Scientist: The surface this nanobody covers combines a helical face with neighbouring loops rich in acidic residues. It belongs to a DUF596 domain-containing protein from Pseudomonas.

The target sequence is: MNTINDDLYNLILESAYGFDTGSLWLSILNEFPDESLDNRKEIFLDVMSRLLKEGKARLALQVYLEGSTDDQINQFRDAWPQWDDIDEDTFWVRKDGVACTPGGLVWVYENGAEVWT

The starting binder is: QVQLVETGGGLVQTGGSLRLSCKASGRTDSIFAMGWFRQAPGKERDFVAKIYWRFRTSTYADSVKGRFTISRDNASNMVYLLMNNLKPEDTAVYYCAAALGFRGYSKEPESYDYWGQGTQVTVSS

Co-folded model of the target and the binder:
């Protein structure tokens, strides 16, 4: 059961809209304090899939990621670190502060602007 | 520019409790994470606890987990560190610190942009 309803989706985005993938993760940790890390991971992937499908965001690492929404989400799923290798609040950020995700969020605004995080 | 002012330090007996406060003022809308570091004599500043300002998620150093609680006041730019079951090894100068942007994911002191002047906590045996 990985699909969240509109109210929870909007609640997560109240704090995370316009920010990076780590901020999205922090919002989910805060809103789902009783969920396992694996379930929070699936919530994260569901929210991100929805953002991509709705055209509110894109993913990029130096250039935009290619492939379908599902292909891009699977890149995150396939590369997800073992929980023992990271602190839960730092997401995929190494101890030196460098993010290691397959892509970062690029927010798409109604005026056509795309803002890289 | 952000200004941070700590209060609440002092002398306390082993097993006692103390609450530190940090007031942030100035251009605080950019704060990503705010927290506490401590420095014992002859040692480097060590991470104690932080709260992610917008997201209110908290995290702690292993040595204080279960004993210390960081919180924020929703109505102000105040951050608190409640320290319970204090031990002599908790003796240090405690610094409030704030990080702007994603640098605040790190627990390293050099990733924090603004610092208070510190408040002494002394735990007697």
């Amino acid at each position: 059961m990985n699909t969240i309803n509109d109210d929870l989706y909007n609640l997560i985005l109240e704090s995370a809209y316009g920010f990076d993938t780590g901020s999205l993760w922090l919002s989910i940790l805060n809103e789902f304090p009783d969920e396992s890390l694996d379930n929070r991971k699936e919530i994260f992937l569901d929210v991100m899939s929805r953002l991509l499908k709705e055209g509110k965001a894109r993913l990029a690492l130096q250039v935009y990621l290619e492939g379908s929404t599902d292909d891009q989400i699977n890149q995150f799923r396939d590369a997800w670190p073992q929980w023992d290798d990271i602190d839960e609040d730092t997401f995929w950020v190494r101890k030196d502060g460098v993010a290691c995700t397959p892509g970062g969020l690029v927010w798409v605004y109604e005026n056509g602007a795309e803002v890289w995080t | 520019q952000v200004q941070l002012v700590e209060t609440g330090g002092g002398l306390v007996q082993t097993g006692g409790s103390l609450r530190l406060s940090c007031k942030a003022s100035g251009r605080t809308d950019s704060i990503f994470a705010m927290g506490w570091f401590r420095q014992a004599p002859g040692k480097e500043r060590d991470f104690v606890a932080k709260i992610y300002w917008r997201f209110r998620t908290s995290t702690y150093a292993d040595s204080v987990k279960g004993r210390f609680t960081i919180s924020r006041d929703n109505a102000s730019n105040m951050v608190y560190l409640l320290m319970n079951n204090l031990k002599p090894e908790d003796t240090a100068v405690y610094y409030c610190a704030a990080a702007l942007g994603f640098r605040g994911y790190s627990k390293e002191p050099e990733s924090y942009d603004y610092w208070g002047q510190g408040t002494q906590v002394t735990v007697s045996s």

Numbering runs sequentially along each chain, with no antibody scheme. How do the two meet?

Colleague: All structures and binding effects here are predictions from modelled interfaces, not measurements. In the binder's CDR2, Y52, F55 and T57 gather around target L26, R54 reaches target S15 and F19, and Y52 and T59 meet target D89. In CDR3, Y105 lies against target G22, L26, T90 and V93, while K107 forms salt bridges with target D87 and D89. We compare each design with the best so far, the reference.

Scientist: For F32Q, in CDR1, which way does binding move?

Colleague: Upward: predicted binding improves, and this becomes the reference. F32 only grazes target L26, and Q32 just brushes target D20 and S23, a polar spot that may suit an amide. CDR2 also adjusts: R54, T57 and T59 gain hydrogen bonds to target S23, N30 and D89, respectively, while R54 stops packing against S15 and T57 lets go of L26. The benefit may therefore be indirect.

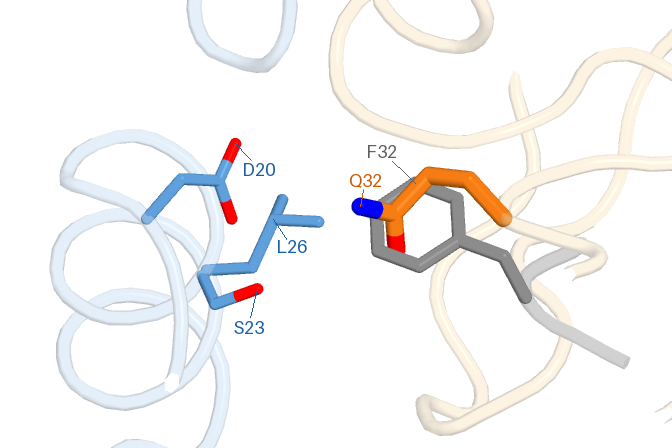
Binder mutation F32Q near target D20, S23 and L26, with the old side chain gray, the new one orange and target residues blue. These views use one predicted model apiece and draw its polar contacts as dashes; only those that persist from model to model count as bonds in the text.

Scientist: What happens to binding if we go with Y105N?

Colleague: It is predicted to get much weaker. In the reference, Y105 hydrogen-bonds to target D20 and S23 and rests against D20, G22, L26 and V93. With asparagine, the binder has no reliable placement. A small amide probably cannot cover that largely nonpolar patch as a ring does.

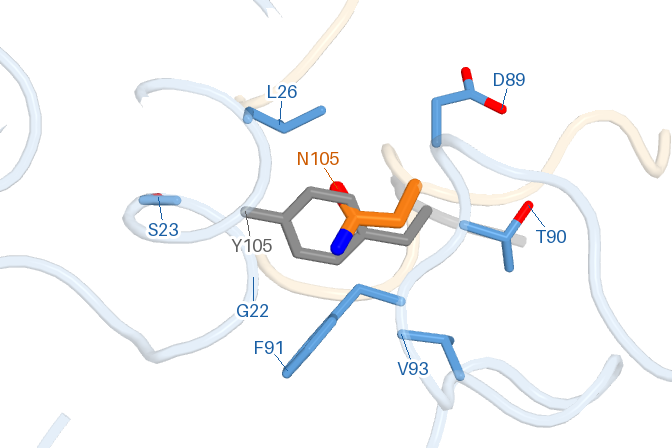
Y105N beside target G22, S23, L26, D89, T90, F91 and V93.

Scientist: True or false: R54W+Y105F would cost the binder some of its binding.

Colleague: True, the predicted loss is large. R54 normally hydrogen-bonds to target S23 and the backbone of S15, and lies against F19. Tryptophan lacks its charge and flexibility, while phenylalanine at 105 keeps the ring but drops the hydroxyl. The modelled complex is uncertain, and I cannot separate the two effects.

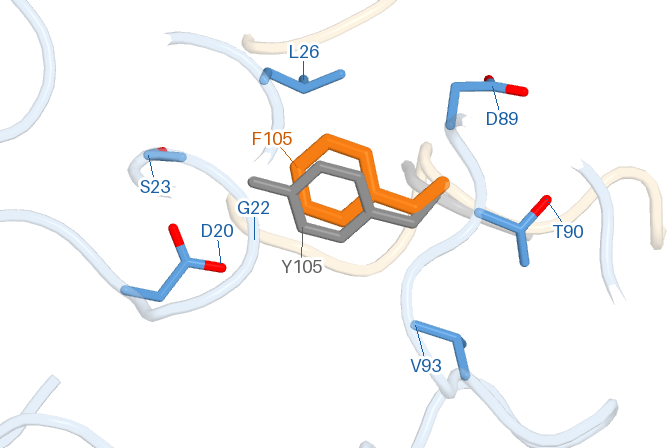
Y105F, laid onto the earlier design's pose, with target D20, G22, S23, L26, D89, T90 and V93.

Scientist: Can you tell me whether K107R+E108Y improves or worsens binding?

Colleague: It worsens it sharply in the prediction. These CDR3 positions face the target's loops, where K107 pairs with D87 and E108 leans on K95. Arginine preserves the positive charge, whereas tyrosine removes a negative charge beside a target lysine. That could matter, but there is no dependable pose to show which mutation is responsible.

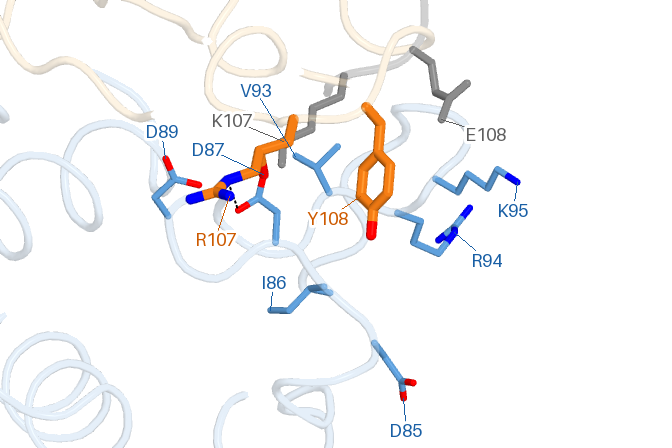
K107R+E108Y near target D85, I86, D87, D89, V93, R94 and K95.

Scientist: Would R54N+F55K outcompete the reference for the target?

Colleague: No, it would plausibly lose, as predicted binding is weaker. Binder F55 spreads across target S15, S23, L26, S27 and N30. Lysine replaces that flat ring with a charged chain, and asparagine may be too short for the hydrogen bonds R54 makes. Where this variant would sit is unclear.

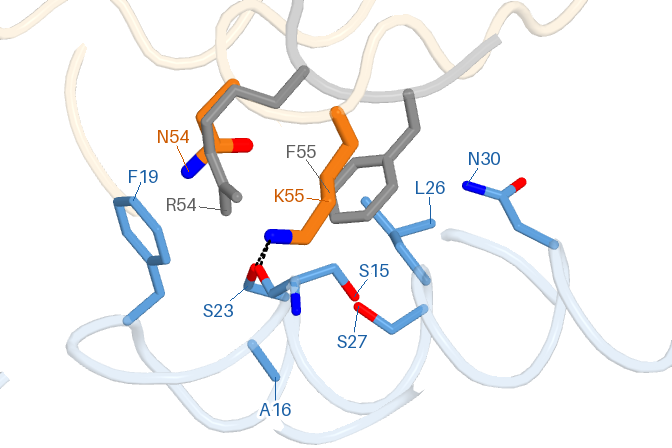
R54N+F55K with target S15, A16, F19, S23, L26, S27 and N30.

Scientist: In which direction does Y105E shift binding?

Colleague: Downward: predicted binding deteriorates badly, and no convincing arrangement emerges. Glutamate removes the ring from target G22, L26 and V93 and would bring a negative charge near target D20. Both seem unfavorable, though the asparagine result suggests that losing the ring is enough.

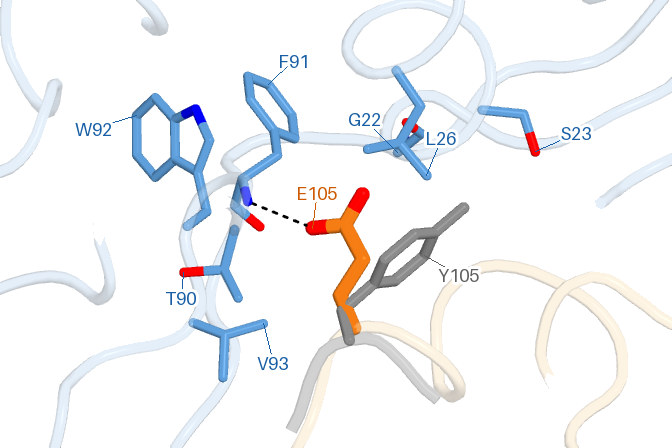
Y105E among target G22, S23, L26, T90, F91, W92 and V93.

Scientist: And if we go with Y52M+R54D?

Colleague: Binding is expected to get far weaker. Binder Y52 does double duty, packing against target L26 and D89 while hydrogen-bonding to D89. Methionine cannot supply that bond, and aspartate at 54 reverses the charge facing an acidic target. Either could explain why the binder's position becomes doubtful.

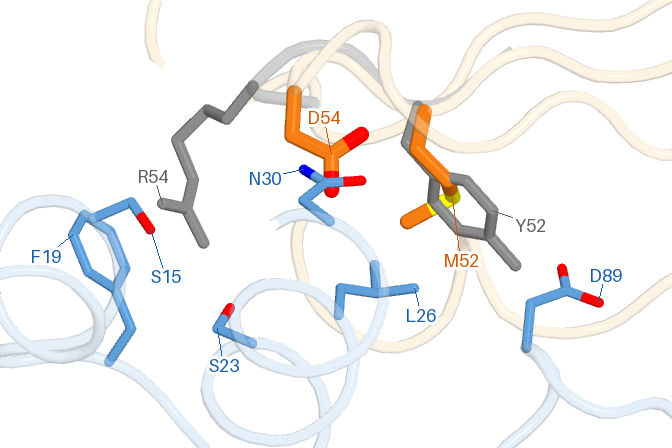
Y52M+R54D, laid onto the earlier design's pose, with target S15, F19, S23, L26, N30 and D89.

Scientist: True or false: R54H+R103Y would give up some binding.

Colleague: True, a great deal by the prediction. R103, in CDR3, hydrogen-bonds to the backbone of target D96 and touches G97, while R54 holds the S15 and S23 region. Both long, positive side chains become mostly neutral rings, which may not reach the same partners. The modelling leaves their new contacts unresolved.

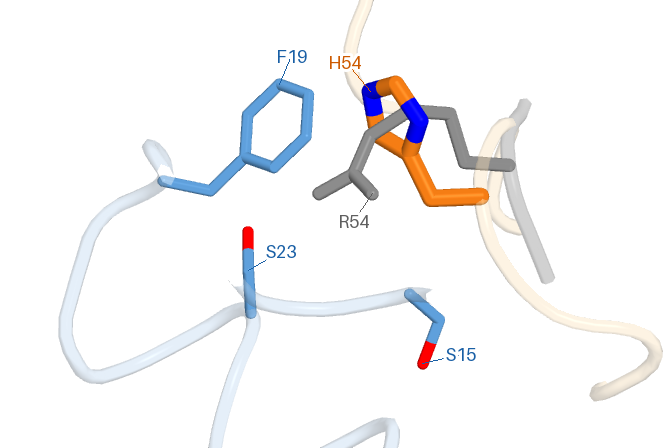
R54H beside target S15, F19 and S23.

Scientist: Does Y52N+R103K improve or worsen binding?

Colleague: It worsens predicted binding severely, leaving no trustworthy pose. Asparagine at 52 is probably too small to span target L26 and D89. Lysine at 103 keeps the charge but may not reproduce arginine's bond to the target D96 backbone, so even that conservative mutation cannot be assumed harmless.

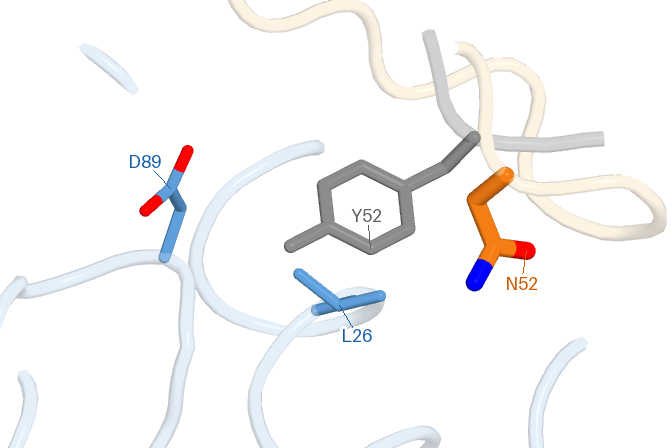
Y52N with target L26 and D89.

Scientist: Would Y52N+R54M beat the reference?

Colleague: No, it is predicted to lose by a wide margin. Methionine might still lie against target F19, but it cannot donate R54's hydrogen bonds, and the Y52 ring is gone again. The binder finds no well-defined seat. These positions look sensitive, although neither is changed alone.

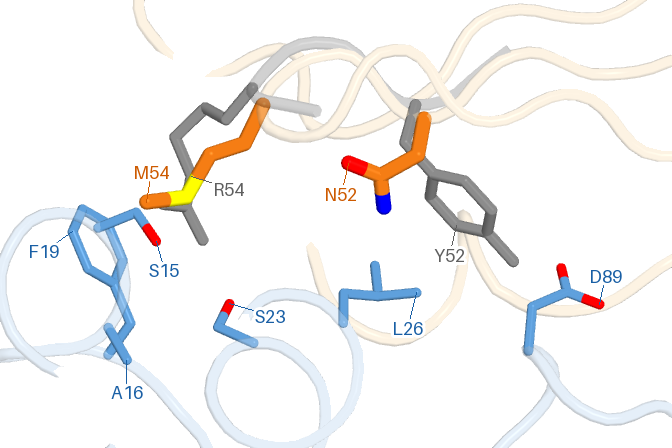
Y52N+R54M, laid onto the earlier design's pose, with target S15, A16, F19, S23, L26 and D89.

Scientist: For Y105M, which way does binding go?

Colleague: Steeply downward in the prediction, with the docking again uncertain. Methionine is hydrophobic, so greasiness alone seems insufficient against target G22, L26 and V93. Together with asparagine and glutamate, it suggests that this patch needs a flat aromatic ring.

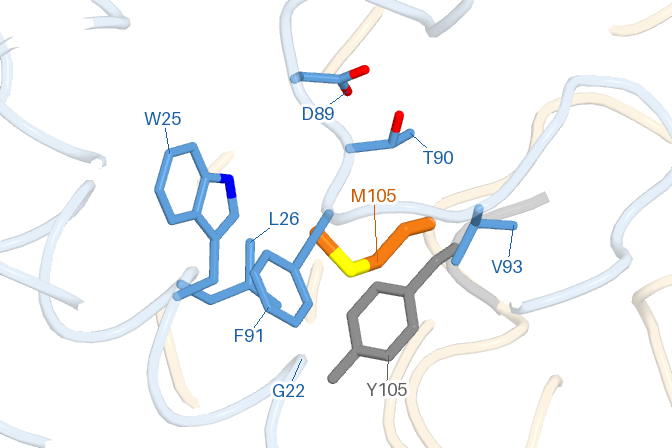
Y105M near target G22, W25, L26, D89, T90, F91 and V93.

Scientist: What happens with T57L+T59Y?

Colleague: Predicted binding improves greatly, and this is the new reference. In CDR2, T57 has a hydrogen bond to target N30, whereas L57 packs against L26, L29 and N30. T59 bonds to target D89, whereas Y59 bonds to E88 and lies along E88 and D89. Binder S106 also gains a bond to the target K95 backbone. Leucine plausibly suits the helix's exposed leucines and tyrosine reaches farther along the acidic loop, but the credit belongs to the pair.

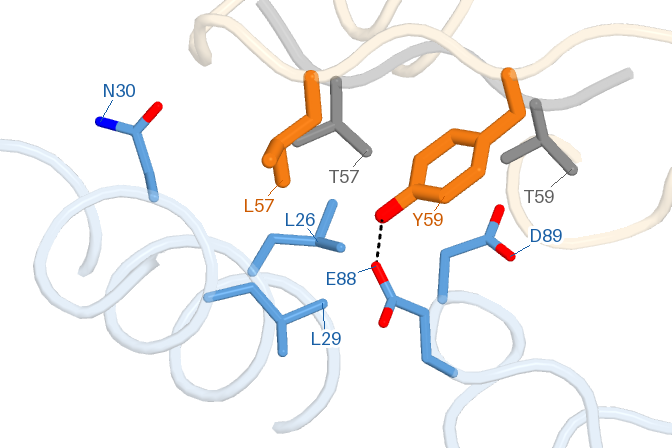
T57L+T59Y with target L26, L29, N30, E88 and D89.

Scientist: True or false: Y105F+K107R would cost some binding.

Colleague: False; it gains substantially in the prediction and becomes the reference. F105 gives up tyrosine's hydrogen bonds to target D20 and S23, keeps G22, L26 and V93, and touches F91 in place of T90. Binder F102 now settles against target G22 and F91, suggesting a tighter nonpolar cluster. R107 forms salt bridges with both target D87 and D89, where the previous reference's lysine reaches only D87.

Each mutation also appears in an earlier losing pair. Those losses may stem from R54W and E108Y, or these mutations may depend on each other or on L57 and Y59.

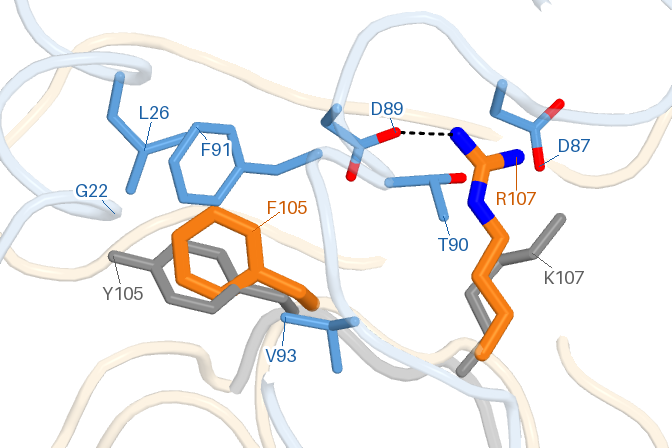
Y105F+K107R with target G22, L26, D87, D89, T90, F91 and V93.

Scientist: Can you tell me whether F55Y helps or hurts?

Colleague: It hurts predicted binding badly. F55 fits among target S15, S23, L26, S27 and N30, and with just a hydroxyl added, the complex is no longer modelled reliably. Perhaps there is no room for it, even among polar neighbours, but the contacts do not settle that.

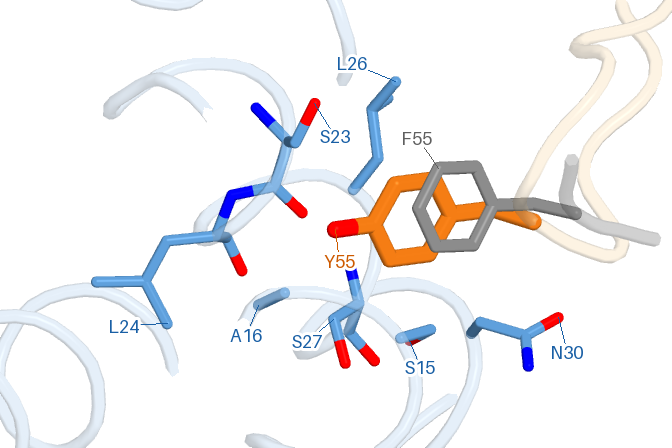
F55Y, laid onto the earlier design's pose, with target S15, A16, S23, L24, L26, S27 and N30.

Scientist: Would R54N+F55E outcompete the reference?

Colleague: No, it is expected to fall far behind, with no credible binding position. As with R54N+F55K, the binder loses both the arginine reaching target S15 and S23 and the ring over L26. With either charge at 55 faring poorly, lost shape and packing seem the likelier cause, though R54N is present both times.

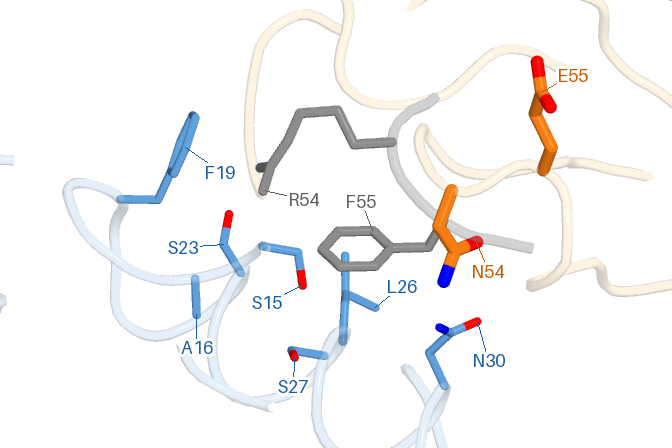
R54N+F55E, laid onto the earlier design's pose, with target S15, A16, F19, S23, L26, S27 and N30.

Scientist: Which direction does binding take with Q32F+F105Y?

Colleague: Downward, and the predicted drop is large. F32 only skims the target, much as Q32 does. Y105 regains hydrogen bonds to target D20 and the S23 backbone and adds one to the G22 backbone, but trades F91 for T90. Binder F102 comes away from target G22 and F91, and F55 from N30. Packing may be worth more here than the extra bonds, although the mutation at 32 could share the blame.

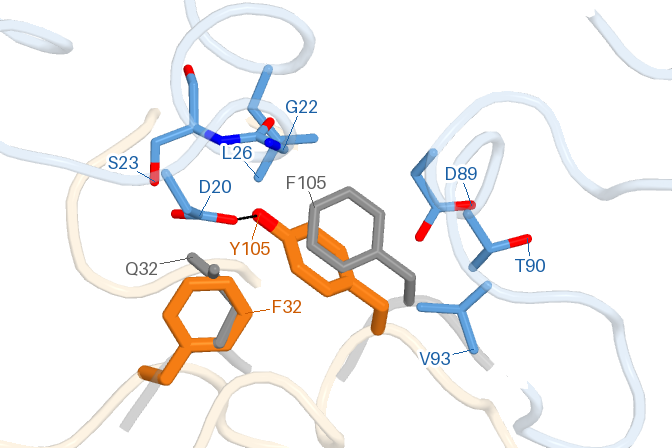
Q32F+F105Y with target D20, G22, S23, L26, D89, T90 and V93.

Scientist: Which design comes out best overall?

Colleague: The one carrying F32Q+T57L+T59Y+Y105F+K107R. Its interface is modelled with confidence, and it is predicted to bind far better than the start.

Its sequence is: QVQLVETGGGLVQTGGSLRLSCKASGRTDSIQAMGWFRQAPGKERDFVAKIYWRFRLSYYADSVKGRFTISRDNASNMVYLLMNNLKPEDTAVYYCAAALGFRGFSREPESYDYWGQGTQVTVSS

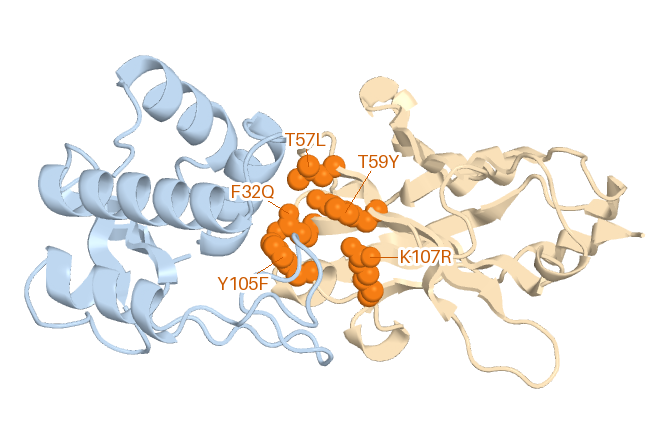
The whole final complex, with the target pale blue, the binder pale orange and side chains that differ from the start as orange spheres.

Scientist: So what does this target want from a binder?

Colleague: The predictions favor nonpolar packing around target L26, bordered by polar and charged contacts. On the helix, that means binder F55 and a hydrophobic L57, with R54 reaching target S15 and S23. Over target G22, F91 and V93, they favor an aromatic ring at binder 105, with phenylalanine beside F102 in the best design. Along the target's acidic E88, D87 and D89, they favor hydrogen-bonding tyrosines at binder 52 and 59 and positive charge from R107 and K50. Glutamine is preferred at the peripheral binder position 32.

They argue against non-aromatic residues at 105 and against tyrosine or a charge at 55. Replacing binder Y52, R54, R103 or E108 also looks risky, though that evidence comes entirely from paired mutations.